# Reshaping a nanobody against a fibronectin type-III domain

The nanobody covers a patch of β-sheet and neighbouring loops on a fibronectin type-III domain-containing protein from Entelegynae spiders. Hydrophobic side chains line the strands, bordered by a histidine, small polar residues, an acidic loop and a basic one.

Target sequence: MNNSQLFKGLVTSFADPFVVGVPGEPHSCQVTNRTSDCIYLDCESGEDGGLQQIFQLEVMSTDSDKFIANLTSRSSPNFIVCSLPPKESFILVVYAVNSKGRSKQVALHSSTLAGPAKEKGMFKSYDLIFFI

Starting nanobody: QVQLVESGGGLVQAGGSLRLSCAASGFISGRSFMHWYRQAPGKEREWVAAIDTGGGITHYADSVKGRFTISRDNAKNTVYLQMNSLKPEDTAVYYCNVFNVPDYGKPSSYWGQGTQVTVSA

Folding the sequences together gives this model.
Amino acid sequence: MNNSQLFKGLVTSFADPFVVGVPGEPHSCQVTNRTSDCIYLDCESGEDGGLQQIFQLEVMSTDSDKFIANLTSRSSPNFIVCSLPPKESFILVVYAVNSKGRSKQVALHSSTLAGPAKEKGMFKSYDLIFFI
Amino acid sequence: QVQLVESGGGLVQAGGSLRLSCAASGFISGRSFMHWYRQAPGKEREWVAAIDTGGGITHYADSVKGRFTISRDNAKNTVYLQMNSLKPEDTAVYYCNVFNVPDYGKPSSYWGQGTQVTVSA
């Protein structure tokens, strides 16, 4: 049995029917830690719009102009993004989604730290062909 | 259509200073992040500095910290790179980049044509 008949009774008794909307955007976002291959991002959630919301993080490299990662968090707008290249600049884009739609997005710049120096020599050519 | 024009490059002796400018024209909506990159001959392009929409948050590559300062003038749609204590290693073509993040949808990236900086010993 669906709830439409019960809600019809409530709607006829009230001027303000049950209303849902898209989520509010995450806010107060901060990069809380950086390593040579990870970035840690913490935000506060906005309003959920009366529906269960999830959070998305999209990571883009400004160095390569390429999409790097898309992460989902089902509980909070807090993320740890790893396997990033070192010494590179990124834009982090965060938004919320519920079954009605998605929020506006917020963006931050961040970067990874320099990695340790690599040895040179015979392994240099090995690095060039490791995908073959 | 967004267009970026860099200026202010030139020849300077080591220890000297230059100020680069990047003027943006055309429509930019939402949040924009402005960057300076550089590319020396035979090397990959490397990130130098970034400044956020508000101009209050700046980021620098380790190799230029304390010597270079990025700033922006939002009324003129212009970003600057003040380069002090220049070294021969700073010799490169310097590029301006704008990364625009709208409220919804995909971000957009725009590049200038570059300006040459040459630092002689």

All structures and all shifts in binding described here are computed, and none has been checked by experiment. Residues are numbered sequentially along each chain, not by an antibody scheme.

At the start, binder F33, F99, V101 and P107 cover target M60, I91 and A107. Framework Y37 hydrogen-bonds to target T62 and D63, while CDR3 follows target S103 to Q105. Each step makes one or two swaps in the template, the best design so far.

## Step 1: P107D

P107D in CDR3 is predicted to impair binding severely. The proline rests against target M60, whereas the aspartate variant finds no reliable placement on the target. A charge is probably a poor partner for methionine, and losing proline's rigid ring may also loosen the loop. The template keeps P107.

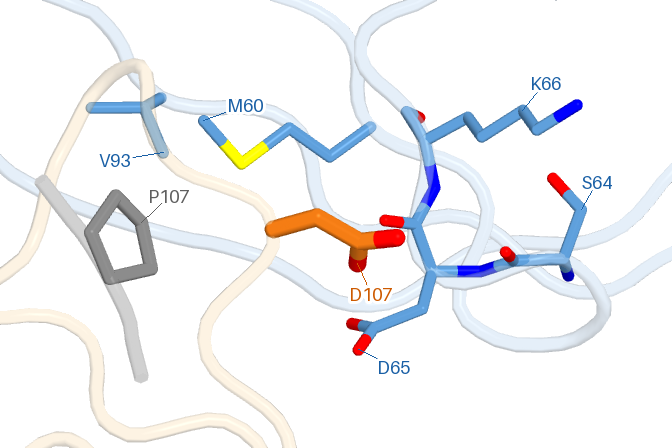
P107D laid onto the template's pose, with the old side chain in gray, the new one in orange, and target M60, S64, D65, K66 and V93 in blue. In every panel, a dashed line is a polar contact in that particular model; the discussion ignores those that don't recur across predictions.

## Step 2: F33N+S109Y

Together, F33N in CDR1 and S109Y in CDR3 are predicted to be strongly deleterious. The phenylalanine spans target I91, A107, L108 and H109, but the small, polar asparagine holds no stable contact. The nanobody adopts another pose, in which its residue 109 trades a hydrogen bond to target D65 for bonding and packing with target H109. Lost hydrophobic cover or added bulk could be responsible, and neither swap is kept.

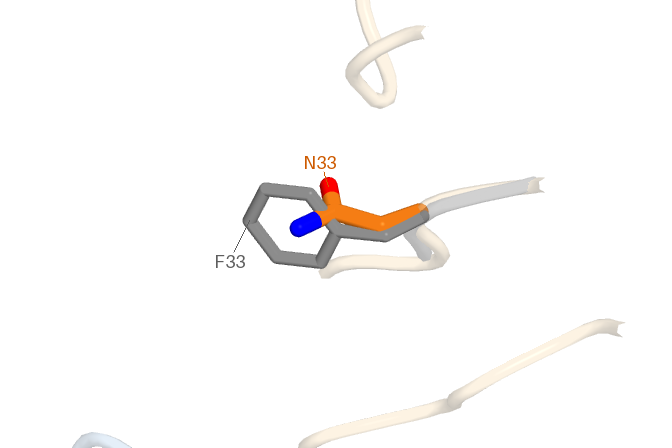
F33N, with the template laid onto the variant's pose and no target residue near enough to draw.

## Step 3: S32A

The CDR1 swap S32A is predicted to be neutral. Neither serine nor alanine makes a lasting contact with the target, so the hydroxyl appears dispensable. The template stays as it is.

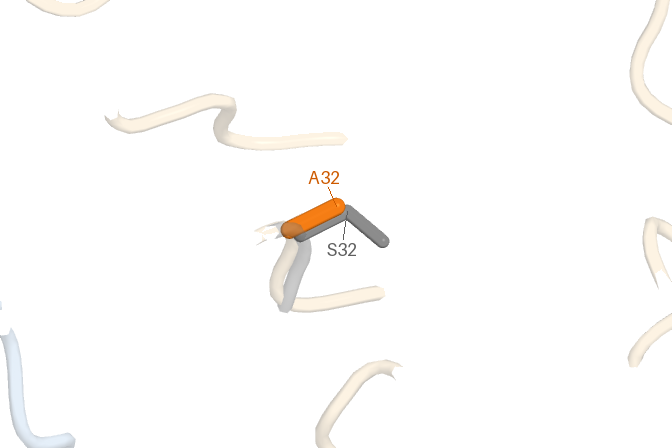
S32A, with no target residue within drawing range.

## Step 4: F33L+P107T

Pairing F33L with P107T is predicted to impair binding. Leucine still reaches target I91, A107 and L108 but misses H109, and threonine only grazes target M60 and V93. Binder H35 also leaves target T62, while binder R31 gains a salt bridge to target E25 but lies against the like-charged target K104.

Both original rings may fit this surface better than their branched replacements, though the two effects cannot be separated. The pair is dropped.

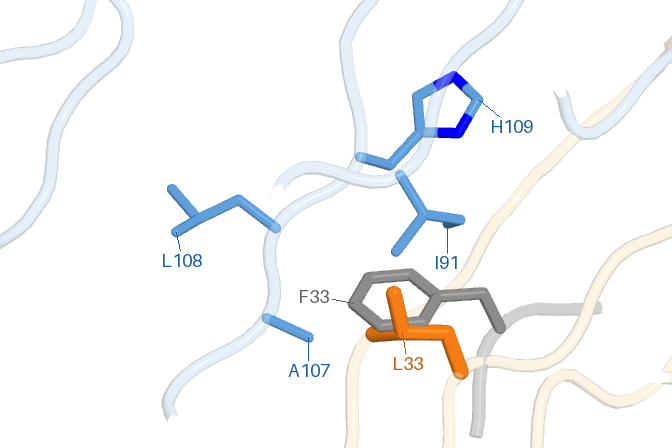
F33L beside target I91, A107, L108 and H109.

## Step 5: H35N+P107K

H35N+P107K is predicted to be highly deleterious. In the template, CDR1 H35 touches target T62 and binder P107 touches target M60, but the variant has no dependable pose. H35N may contribute, yet the resemblance to step 1 suggests that position 107 tolerates a charge of either sign poorly, or needs its proline. The template is unchanged.

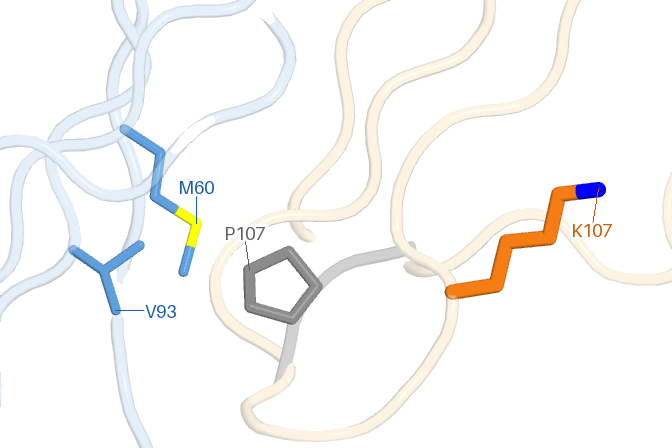
P107K laid onto the template's pose, near target M60 and V93.

## Step 6: Y104D

On its own, Y104D in CDR3 is predicted to impair binding greatly. Tyrosine lies along target S103 and K104, while aspartate merely brushes target R102 and Q105. An acid might seem a natural match for this basic loop, but it forms no salt bridge and is probably too short to replace the ring's packing. The template retains Y104.

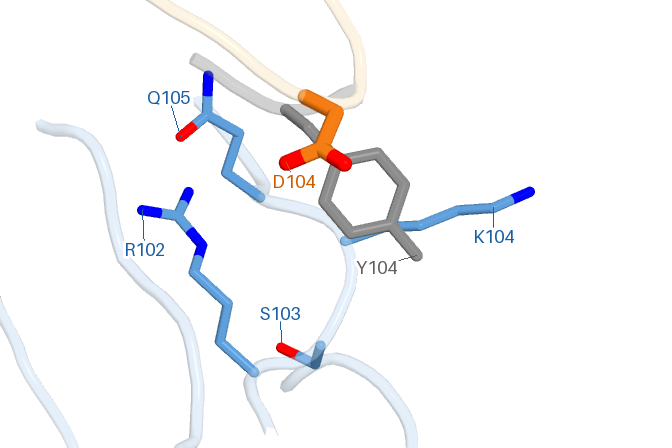
Y104D with target R102, S103, K104 and Q105.

## Step 7: S32A+P102L

Combining S32A with P102L in CDR3 is predicted to leave binding about the same. Binder position 32 still has no stable contact, and leucine preserves proline's hydrogen bond to target Q105. That bond uses the binder's backbone, which may explain why the side chain can change. Binder K106 gains contacts with target M60, D65 and F67, and binder V101 loses target Q105, with no net benefit. Neither swap is adopted.

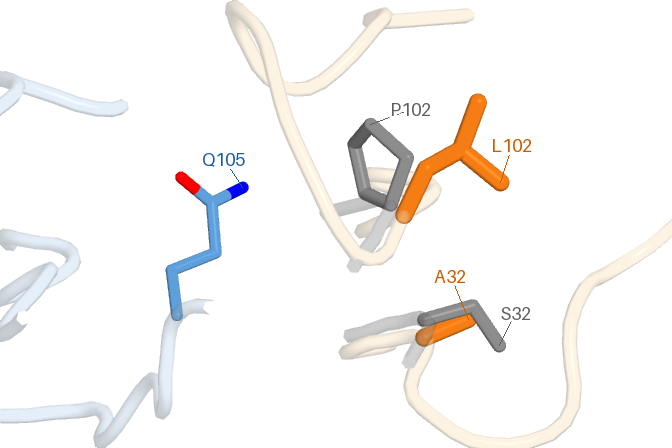
S32A+P102L, shown with target Q105.

## Step 8: H35Q+G54R

H35Q in CDR1 plus G54R in CDR2 is predicted to improve binding. Glutamine keeps histidine's contact with target T62 and adds hydrogen bonds to target S89 and H109. Its flexible amide can both donate and accept, which suits this polar border.

Binder position 54 has no stable target contact as either glycine or arginine. The contacts therefore point to Q35, although neither swap is tested alone. Both enter the template.

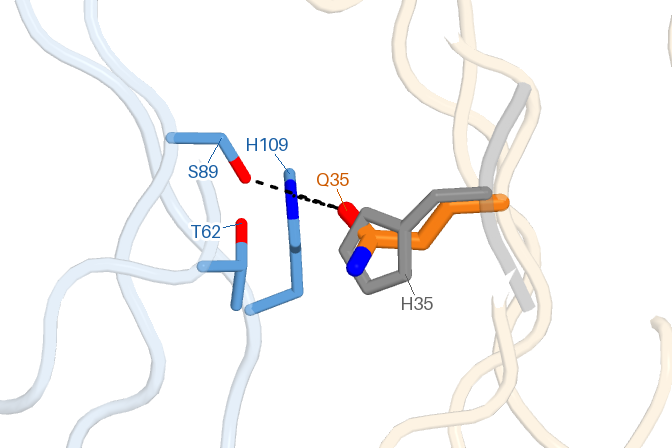
H35Q among target T62, S89 and H109.

## Step 9: D52E

D52E in CDR2 is predicted to be beneficial. Aspartate has no lasting target contact, whereas glutamate, with the same charge and an extra methylene, just reaches target H109. Binder R31 also settles against target A107. Longer reach is a plausible reason, though such light contact explains the result only partly. E52 is carried forward.

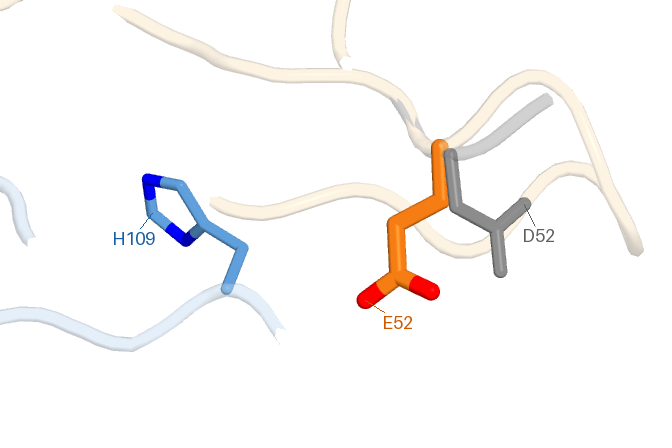
D52E next to target H109.

## Step 10: F99V+N100Q

The adjacent CDR3 swaps F99V+N100Q are predicted to improve binding. Phenylalanine touches target M60, T62 and I91, and valine retains only I91. Binder position 100 has no stable contact before or after. Elsewhere, binder E52, Y104 and P107 gain packing against target H109, R102 and F67 respectively, while binder Q35 loses its packing against target T62.

A smaller residue at 99 may let the surrounding loops seat better, although Q100 could also affect loop shape. Both swaps join the template.

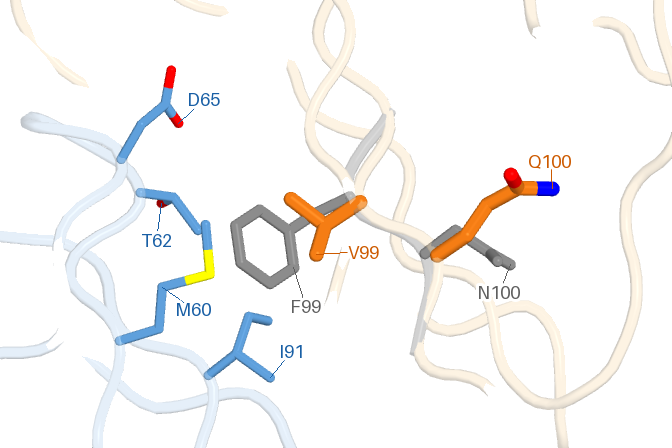
F99V+N100Q with target M60, T62, D65 and I91.

## Step 11: V101S+S109V

V101S+S109V, also in CDR3, is predicted to be strongly deleterious. Binder V101 lies against target Q105 and A107, while serine offers only a hydrogen bond to Q105. At binder position 109, valine replaces a hydrogen bond to target D65 with a nonpolar contact.

The pose shifts. Binder R31 leaves target V106 and A107, and binder Y37 loses its bond to the target T62 backbone. New contacts, including a salt bridge from binder K106 to target D65, do not compensate. Each swap plausibly puts the wrong polarity at its site, and both are discarded.

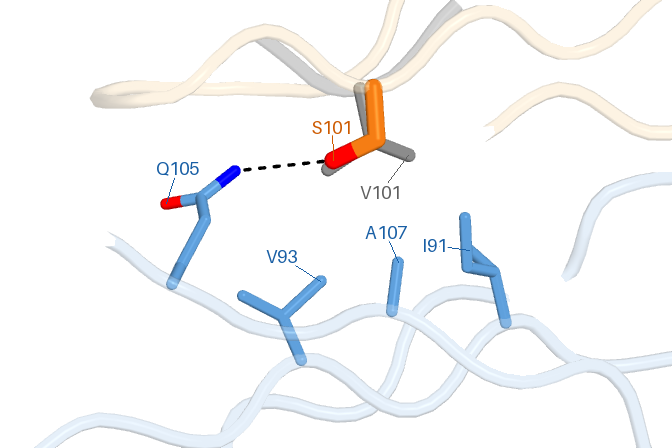
V101S near target I91, V93, Q105 and A107.

## Step 12: R31W+Y104R

With R31W in CDR1 and Y104R in CDR3, the net effect is predicted to be neutral. Tryptophan covers target V106 and A107 as arginine does, but bonds to the target backbone at Q105 instead of A107. Binder R104 keeps contact with target K104 while giving up target R102 and S103. Binder D103 loses its salt bridge to target K104, and binder V101 gains target V93.

Set beside step 6, this suggests that a long side chain at 104 serves better than a short acid, though gains and losses may be cancelling. The template does not change.

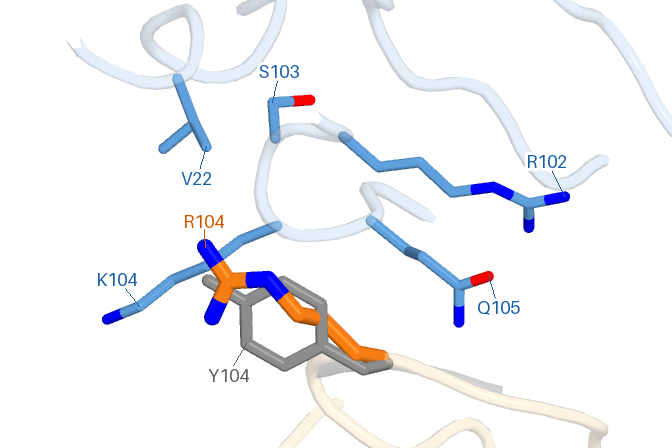
Y104R alongside target V22, R102, S103, K104 and Q105.

## Step 13: R31I+V99F

R31I+V99F is predicted to impair binding. Isoleucine keeps target V106 but loses arginine's packing and hydrogen bond at target A107. Phenylalanine regains target M60 and T62, yet binder Y104 and P107 lose target R102 and F67, reversing gains from step 10. This fits the idea that bulk at 99 holds CDR3 away, although R31I may share the blame. The template keeps R31 and V99.

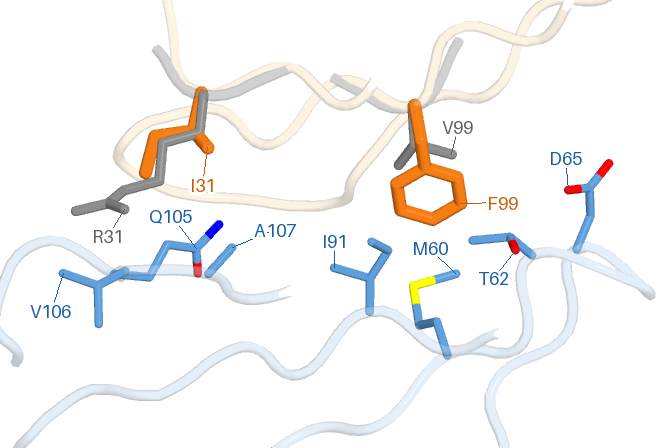
R31I+V99F with target M60, T62, D65, I91, Q105, V106 and A107.

## Step 14: R31M+Q35L

The CDR1 pair R31M+Q35L is predicted to make little difference to binding. Methionine retains only the packing against target A107. Leucine rests on target T62 but cannot make glutamine's hydrogen bonds to target T62, S89 and H109. Binder E52 lets go of target H109, while binder H59 gains a hydrogen bond to it and binder Y37 adds packing against target T62.

These gains may offset the losses, so the Q35 bonds do not appear indispensable. The pair is not adopted.

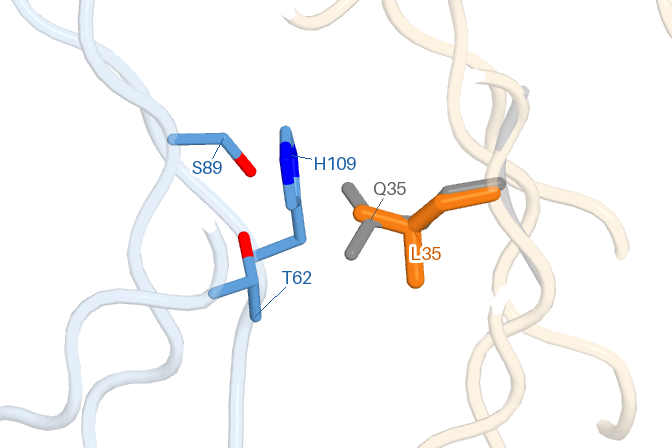
Q35L among target T62, S89 and H109.

## Step 15: A50K+V101L

A50K in CDR2 with V101L in CDR3 is predicted to impair binding severely. Alanine sits against target H109, which the long, charged lysine only skims. Leucine keeps target A107 but loses target Q105. As the pose shifts, binder R31 leaves target V106 and A107, binder F33 also loses A107, and binder P107 gains target I91 and V93. Either larger side chain could be crowding a close fit, and neither is kept.

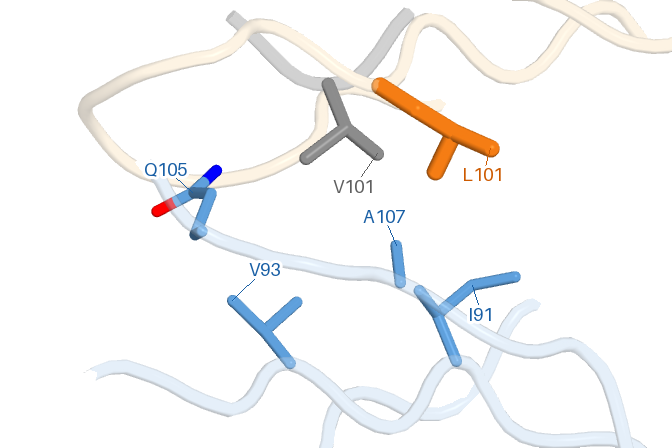
V101L near target I91, V93, Q105 and A107.

## The resulting design

The best design carries H35Q+D52E+G54R+F99V+N100Q, from steps 8, 9 and 10. Together these swaps are predicted to improve binding greatly over the start, and the interface is modelled with confidence.

Final nanobody: QVQLVESGGGLVQAGGSLRLSCAASGFISGRSFMQWYRQAPGKEREWVAAIETRGGITHYADSVKGRFTISRDNAKNTVYLQMNSLKPEDTAVYYCNVVQVPDYGKPSSYWGQGTQVTVSA

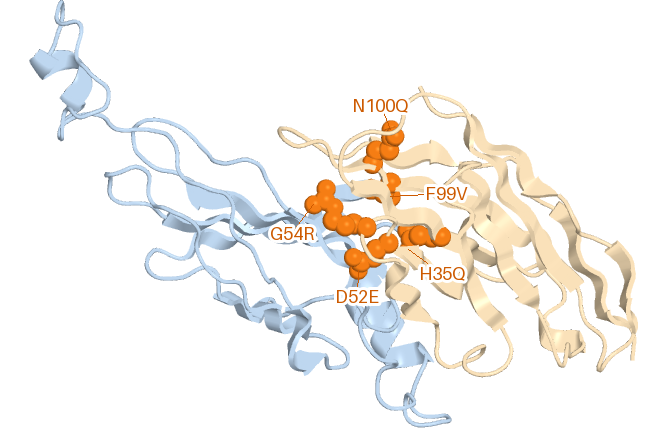
The whole final complex, with the target in pale blue, the binder in pale orange and the side chains that differ from the start as orange spheres.

## What this target wants from a binder

On the strands, the predictions favor closely fitted nonpolar side chains. Binder F33 spreads an aromatic ring over target I91 and A107 to H109, binder V99 and V101 cover target I91 and A107, and binder P107 meets target M60 and F67. Valine accompanies the better result in both comparisons with phenylalanine at 99, always alongside another swap.

At the polar border, they favor a small binder A50 and the longer acid E52 beside target H109. Binder Q35 bonds to target T62, S89 and H109, though leucine is tolerated in one pairing. Binder Y37 and S109 supply hydrogen bonds around target T62, D63 and D65.

Along the basic loop, the modelled interface uses CDR3 backbone bonds to target Q105, a salt bridge from binder D103 to target K104, and a large side chain at binder position 104. Binder positions 31, 32 and 102 appear more permissive, and binder R54 and Q100 have no evident contact role.

The predictions argue most directly against aspartate at binder position 104 or 107. Paired swaps also suggest avoiding lysine or threonine at 107, loss of the ring at 33, bulk at 50, a polar or larger residue at 101, and a bulkier replacement for serine at 109.